Fitting an antibody Fv to the copper chaperone CopZ

This site on the bacterial copper chaperone CopZ poses a problem of mixed charge. Lysines lie close to aspartates and glutamates across its helices and adjoining loops, so a binder side chain that attracts one residue may repel its neighbour.

The target sequence is: MATVTLKVEGMSCNHCKEAVEGSLKKLPGVKSAVVDLDAKTATVTYEEGAVSVDQMKKAVEDQGYDVV

The starting Fv is: VH: QVQLVQSGAEVKKPGSSVKVSCKASGYTSRLLRIHWVRQAPGQGLEWIGYIRTRYGEIEYNQNFKDKATITADESTNTAYMELSSLRSEDTAFYFCARQFKTGFYWGQGTTVTVSS VL: DIQLTQSPSSLSASVGDRVTMSCKSSQSLLNPGNNLNGLAWYQQKPGKAPKLLIYWADNLESGVPSRFSGSGSGTDFTLTISSLQPEDIATYYCHQSVNGHTFGGGTKLEIK

Co-folded model of the target and the binder:
């Protein structure tokens, strides 16, 4: 199990949190995804080899947010 | 804040082509996700397509696949849309827009006028 | 393809009135995985670019006056202006981003 924290710009509300968390949780190998609106981060716990960080970034960007 | 600035108005003859630019400015060194939208005079909004250069993603509305070509230059943070084989019905306002939180944030628009 | 039908196509109201307008989708815009509707509302004044008012059907964009609100889910959506102001003269468009991108035909709002 590994953990990565993504910096995500543009999250300002609970709907933003739900969208980002939901898109990440749909990825195979993701165990959890927790958004911190104040820090503008998404912290993902995942199974190495089952999903890549680039796949996580794309999932968040597909929701219309920017990953730094 | 990211601002979108489009190139100026164009007057073109039928059969020619036009290339409209859309430059992202401000604190930006960032990947572009840019949509293009058409609005004929007095009419509604029509989505043309989009580009997202990080993933090599380009998609078109089926109605515009043979009319529009969307490109980007990451080094200048500029997206482009070229319209080919222009006809009088291509006369319209053309907007670029950045997608953010499922909403569009729009450039100022570029008028393209096609007349003999 | 998802079609959006806005009604009425035009309306006229007085300053201070409560104004509502409708956007109906041919298919559900609700994502059941996160309960978000891929629908936005825009205000467009003549000669200007559209301005985002509402995203995800009911979220007010930053800097937009609180008299604007969105409601609805699935296929039926409403934009409301609680107390019409003179600067609200515009055409209003809904926009779906669930499958491709589609805009409604617009509702033109005028002051009596």
């Amino acid at each position: 199990m590994a953990t990565v924290t993504l910096k995500v710009e543009g999250m300002s509300c609970n709907h933003c949190k739900e969208a980002v968390e939901g898109s990440l949780k749909k990825l195979p190998g993701v165990k959890s995804a927790v958004v911190d609106l104040d820090a503008k981060t998404a912290t993902v716990t995942y199974e190495e080899g089952a999903v890549s960080v680039d796949q996580m970034k794309k999932a968040v960007e597909d929701q219309g947010y920017d990953v730094v | 804040q990211v601002q979108l600035v489009q190139s100026g108005a164009e007057v073109k003859k039928p059969g020619s082509s036009v290339k409209v630019s859309c430059k992202a400015s401000g604190y930006t060194s960032r990947l572009l996700r840019i949509h293009w939208v058409r609005q004929a005079p007095g009419q509604g909004l029509e989505w043309i397509g989009y580009i997202r250069t990080r993933y090599g993603e380009i998609e078109y509305n089926q109605n515009f696949k043979d009319k529009a070509t969307i490109t980007a230059d990451e080094s200048t943070n500029t997206a482009y849309m070229e319209l080919s084989s222009l006809r009088s019905e291509d006369t319209a306002f053309y907007f670029c827009a950045r997608q953010f939180k499922t909403g569009f944030y729009w450039g100022q628009g570029t008028t393209v006028t096609v007349s003999s | 393809d998802i079609q959006l039908t806005q009604s009425p196509s035009s309306l006229s109201a007085s300053v201070g009135d409560r104004v509502t307008m409708s956007c109906k989708s041919s298919q559900s815009l609700l994502n059941p995985g996160n309960n978000l509707n891929g629908l936005a509302w825009y205000q467009q004044k003549p000669g200007k670019a559209p301005k985002l008012l509402i995203y995800w059907a009911d979220n007010l964009e930053s800097g937009v006056p609180s008299r604007f609100s969105g409601s609805g889910s699935g296929t039926d959506f409403t934009l409301t202006i609680s107390s019409l102001q003179p600067e609200d003269i515009a055409t209003y468009y809904c926009h779906q981003s669930v499958n491709g991108h589609t805009f409604g035909g617009g509702t033109k709002l005028e002051i009596k």

All structures and binding effects described here are computed, and none is measured in a laboratory. Numbering runs sequentially along each chain; antibody residues are marked heavy-chain or light-chain, and the rest belong to CopZ. Each step is compared with the parent sequence, the best design so far.

The first step combines heavy-chain Leu32Arg, Tyr55Trp and Lys101Arg, and is predicted to strengthen binding. Heavy-chain Arg32 reaches Asp66 and the Val67 backbone, where leucine has no stable contact. The larger heavy-chain Trp55 keeps tyrosine's contacts with Lys58 and Glu61 while extending over Asp54 and Lys57. These gains plausibly outweigh the Gly64 and Tyr65 contacts lost at heavy-chain position 101. All three substitutions are carried forward.

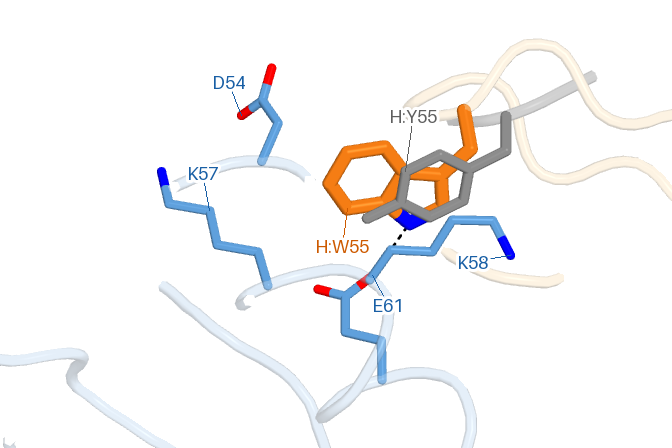
Heavy-chain Tyr55Trp is shown with Asp54, Lys57, Lys58 and Glu61, the old side chain in gray, the new in orange and target residues in blue. Each close-up shows one of several predicted models, with close polar atoms joined by dashes; some don't hold up in repeat predictions, and the text doesn't count them.

Heavy-chain Phe100Tyr with Arg101Glu scores below the parent sequence and is set aside. In the parent, the phenylalanine lies against Glu9, Gly10 and Asp66, and the arginine hydrogen-bonds to Ser12. A negative charge may suit this acidic neighbourhood poorly, but the variant cannot be placed reliably enough to tell.

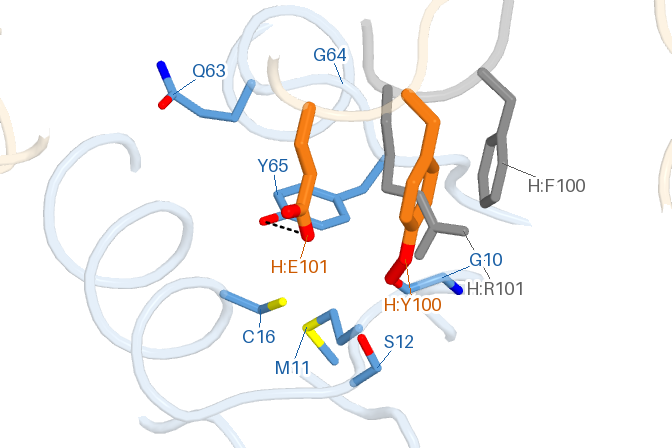
Heavy-chain Arg101Glu and Phe100Tyr appear with Gly10, Ser12 and Tyr65.

Heavy-chain Trp55Tyr and Arg101His, together with light-chain Asn31Asp and Gly33Phe, leave predicted affinity about unchanged. The light chain gains a salt bridge to Lys26 and packing against Gly22 and Lys26, while heavy-chain Tyr55 gives up Asp54 and Lys57. Gains and losses may cancel, and the parent sequence stays.

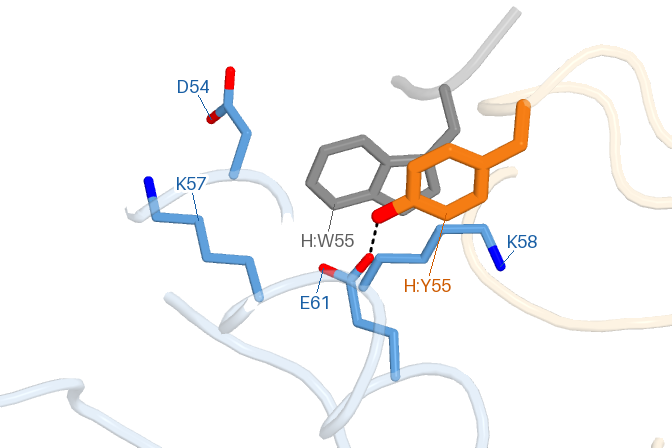
Heavy-chain Trp55Tyr is drawn with Asp54, Lys57, Lys58 and Glu61.

Combining heavy-chain Glu57Asp and Phe100Leu with light-chain Leu30Tyr and Asn34Ser is expected to reduce affinity. The Fv shifts on the target, heavy-chain Leu100 makes no lasting contact, and heavy-chain Asp57 loses the Lys58 salt bridge and sits near the like-charged Asp62. The shift makes individual effects hard to separate, and none of the substitutions is kept.

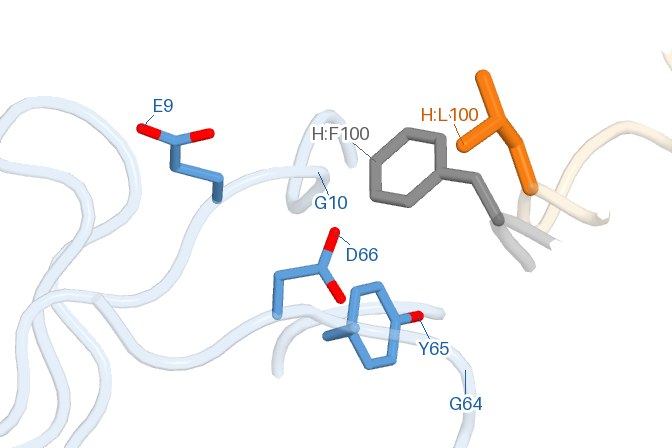
Heavy-chain Phe100Leu is shown with Glu9, Gly10 and Asp66.

Heavy-chain Arg33Ile with light-chain Asn31Asp scores above the parent sequence and replaces it. The isoleucine rests against Glu61, which the arginine only grazes, and the aspartate pairs with Lys26 from a previously idle position. Closer packing and complementary charge apparently outweigh a lost salt bridge between heavy-chain Arg98 and Asp66.

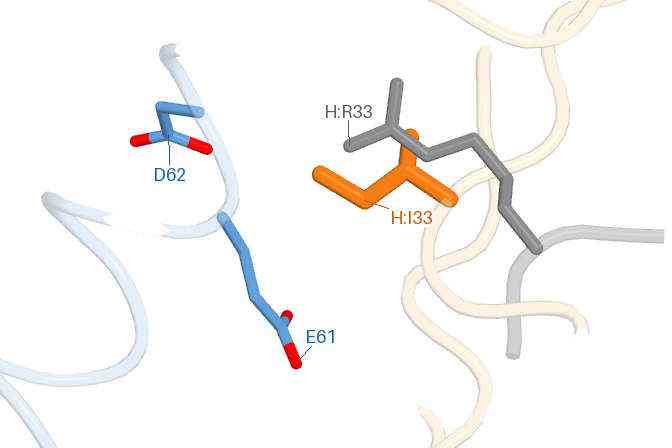
Heavy-chain Arg33Ile appears with Glu61 and Asp62.

Heavy-chain Arg54Gln, Glu57Leu and Phe100Val, plus light-chain Leu36Phe, are predicted to weaken binding greatly and are dropped. The replaced heavy-chain residues supply a hydrogen bond to the Val67 backbone, the Lys58 salt bridge and packing against Tyr65. Leucine cannot form that salt bridge, but with no dependable model of the complex, the cause remains uncertain.

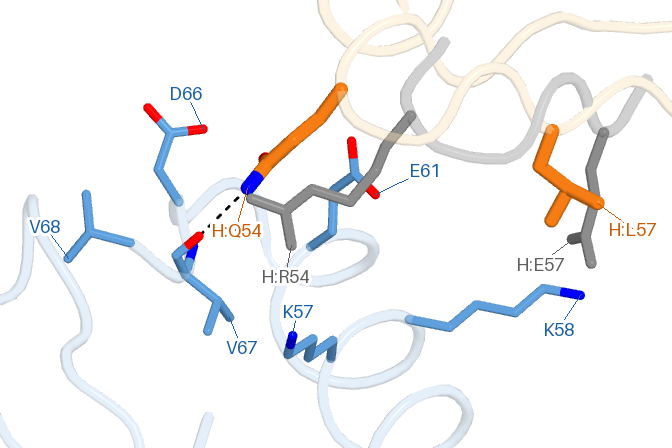
Heavy-chain Arg54Gln and Glu57Leu are drawn with Lys58, Glu61 and Val67.

With heavy-chain Gln99His and light-chain Trp56Leu, the design scores below the parent sequence, which is retained. The tryptophan covers His15 and Cys16, whereas leucine only brushes His15. The new histidine's contact with Gly64 seems too little to make up for a broad aromatic face.

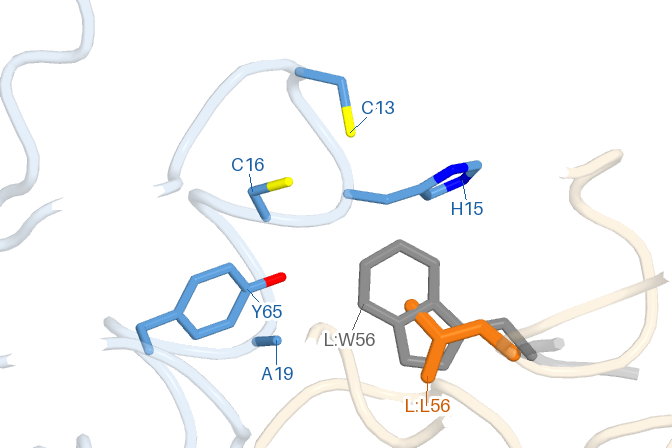
Light-chain Trp56Leu is shown with Cys13, His15 and Cys16.

Heavy-chain Trp55Leu and Arg101Gly are expected to reduce affinity sharply, and neither is adopted. Leucine reaches only Lys58, where tryptophan also spans Asp54, Lys57 and Glu61. Glycine preserves the backbone hydrogen bond to Gln63, so the lost ring is the likelier cause, although added loop flexibility may contribute.

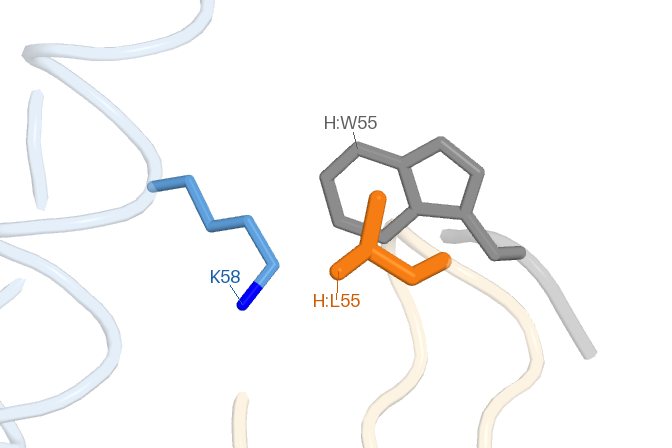
Heavy-chain Trp55Leu appears with Lys58, the old binder overlaid on the new pose.

Light-chain Asn34Asp and Asn59Arg score far below the parent sequence and are discarded. The aspartate keeps the packing against Glu18 and Ala19, and the arginine gains a hydrogen bond to His15, so the contacts do not explain the result. Repulsion between the new carboxylate and Glu18 is one possibility.

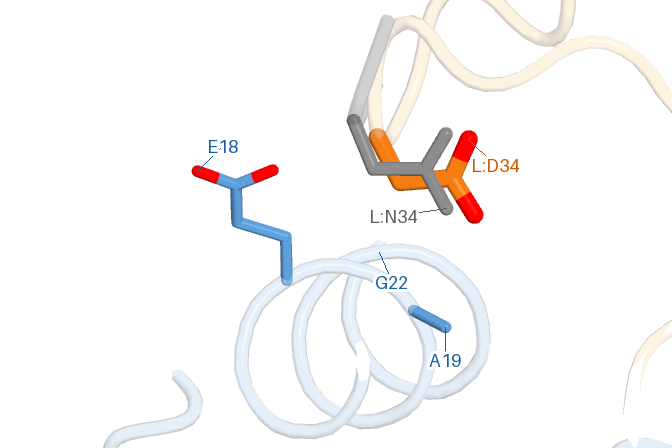
Light-chain Asn34Asp is drawn with Glu18, Ala19 and Gly22.

Pairing light-chain Asn34Tyr with Leu36Val is predicted to weaken binding markedly, so the parent sequence stands. Tyrosine lies against Gly22 and Lys26 instead of Glu18 and Ala19, and the shorter valine loses leucine's hold on His15 and Ala19. Uncovering this stretch of helix is probably costly.

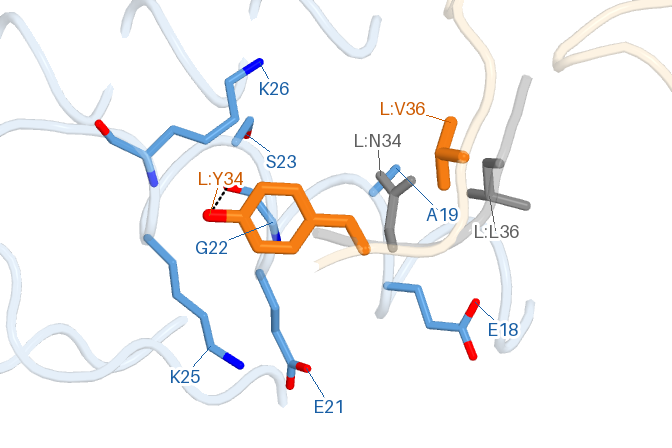
Light-chain Asn34Tyr and Leu36Val are shown with Glu18, Ala19, Gly22 and Lys26.

Heavy-chain Arg52Ser with light-chain Asn34Phe scores far below the parent sequence and is not kept. The short, neutral serine loses arginine's salt bridges to Glu61 and Asp62 and its contact with Lys58. Phenylalanine, like tyrosine before it, leaves Glu18 and reaches toward Lys26, so either substitution could contribute.

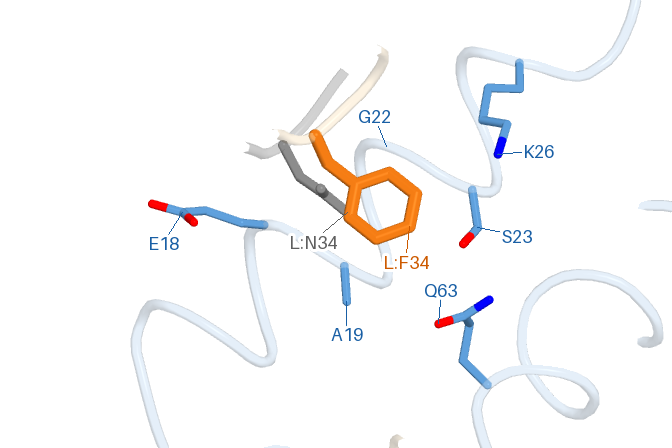
Light-chain Asn34Phe appears with Glu18, Ala19, Gly22 and Lys26.

Light-chain Gly33Phe and Asn34Ser are expected to enhance affinity, and both enter the parent sequence. Where glycine has no stable contact, phenylalanine covers Gly22, Lys25 and Lys26, while serine stays against Glu18. A helical glycine leaves room for a ring, and lysine's methylene groups offer nonpolar surface, which may explain the fit.

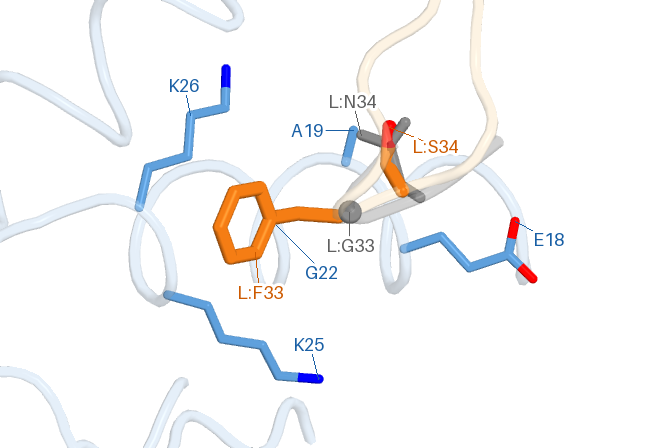
Light-chain Gly33Phe and Asn34Ser are drawn with Glu18, Gly22, Lys25 and Lys26.

Heavy-chain Glu57Asp, Gln99Pro, Phe100Leu and Thr102Gln together score above the parent sequence and are carried forward. Aspartate keeps the Lys58 salt bridge, and leucine adds Gly64 to the existing Tyr65 contact. Proline and glutamine touch the target only lightly, though proline may stiffen the loop. The same aspartate and leucine occur in the lower-scoring fourth step, so their value may depend on context.

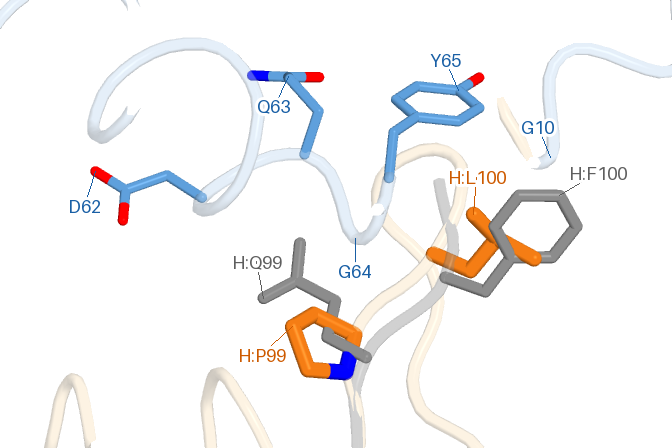
Heavy-chain Phe100Leu and Gln99Pro are shown with Gln63, Gly64 and Tyr65.

Heavy-chain Tyr50Arg, Arg98Tyr, Pro99Tyr and Leu100Thr are predicted to weaken binding greatly and are set aside. The small, polar threonine loses leucine's packing against Gly64 and Tyr65, and the other new residues make little or no contact. The salt bridge from heavy-chain Asp57 to Lys58 also disappears, probably adding to the cost.

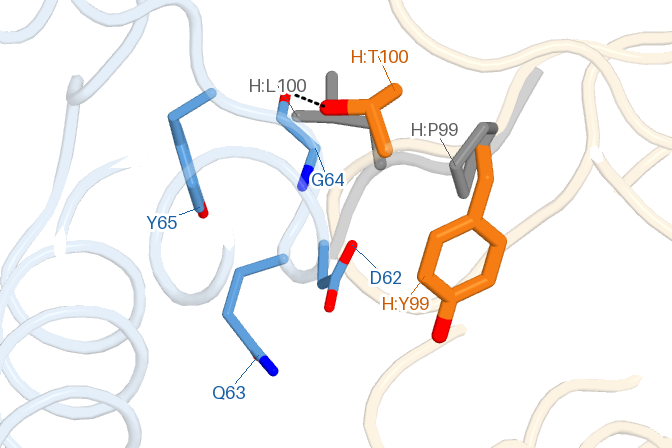
Heavy-chain Leu100Thr and Pro99Tyr appear with Asp62, Gln63, Gly64 and Tyr65.

Heavy-chain Ile33Ser and Trp55Tyr with light-chain Asp31Asn score far below the parent sequence, which stays. Serine loses the packing against Glu61 and Asp62, tyrosine retains only Lys58, and asparagine trades the Lys26 salt bridge for contact with Gly22. The result fits the earlier gains at these positions without separating their shares.

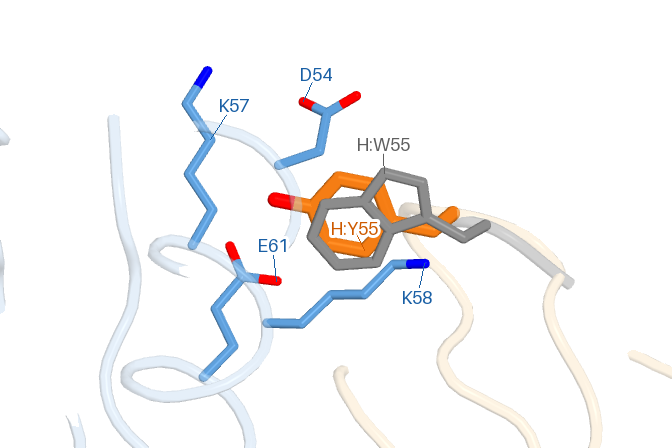
Heavy-chain Trp55Tyr is drawn with Asp54, Lys57, Lys58 and Glu61.

Heavy-chain Arg54Val and Arg101Lys, with light-chain Phe33Gln and Ser34Asn, are expected to reduce affinity steeply and are dropped. Valine cannot reproduce arginine's bonds to Glu61 and the Val67 backbone, and glutamine misses Lys25. These losses seem the likeliest causes, since lysine keeps the backbone bond to Gln63.

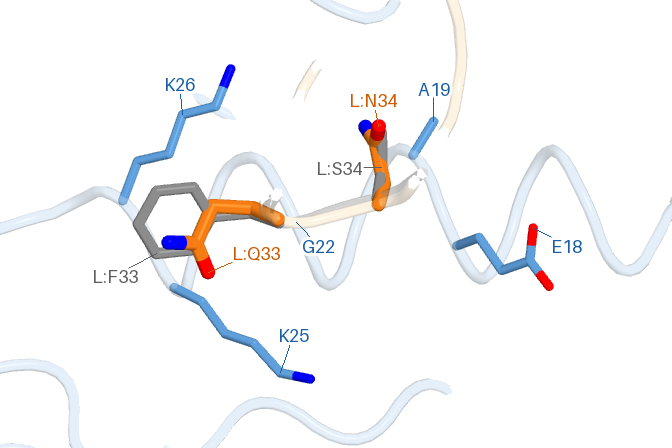
Light-chain Phe33Gln and Ser34Asn are shown with Glu18, Gly22, Lys25 and Lys26.

The best design overall comes from the thirteenth step and scores far above the start, with a confidently modelled interface. Its sequence is: VH: QVQLVQSGAEVKKPGSSVKVSCKASGYTSRLRIIHWVRQAPGQGLEWIGYIRTRWGDIEYNQNFKDKATITADESTNTAYMELSSLRSEDTAFYFCARPLRQGFYWGQGTTVTVSS VL: DIQLTQSPSSLSASVGDRVTMSCKSSQSLLDPFSNLNGLAWYQQKPGKAPKLLIYWADNLESGVPSRFSGSGSGTDFTLTISSLQPEDIATYYCHQSVNGHTFGGGTKLEIK

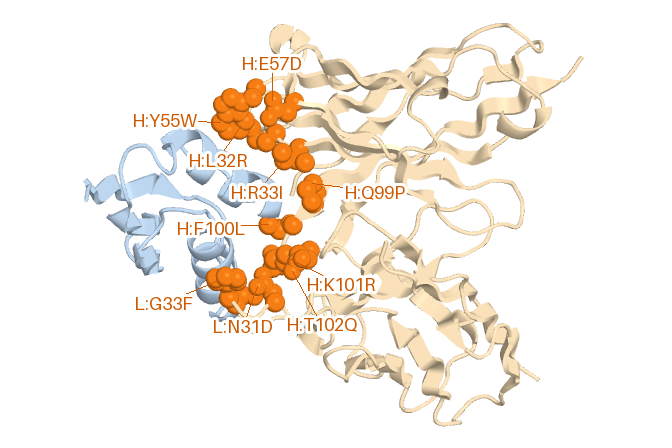
The final complex shows CopZ in pale blue and the Fv in pale orange, with side chains that differ from the start as orange spheres.

Because every step combines substitutions, preferences at single positions remain inferences. In the heavy chain, the predictions favor arginines at 32, 52 and 54 to meet Asp66, Asp62 and Glu61, and an acidic residue at 57 for Lys58. Packing comes from heavy-chain Ile33 against Glu61 and Asp62, heavy-chain Trp55 across Asp54, Lys57 and Lys58, and a hydrophobic residue at heavy-chain 100 against Tyr65.

In the light chain, they favor aspartate at 31 for Lys26, phenylalanine at 33 over Gly22, a small neutral residue at 34, and leucine at 36 and tryptophan at 56 around His15. They argue against shrinking either interface tryptophan, removing heavy-chain Arg52 or Arg54, and placing an acidic or aromatic side chain at light-chain 34.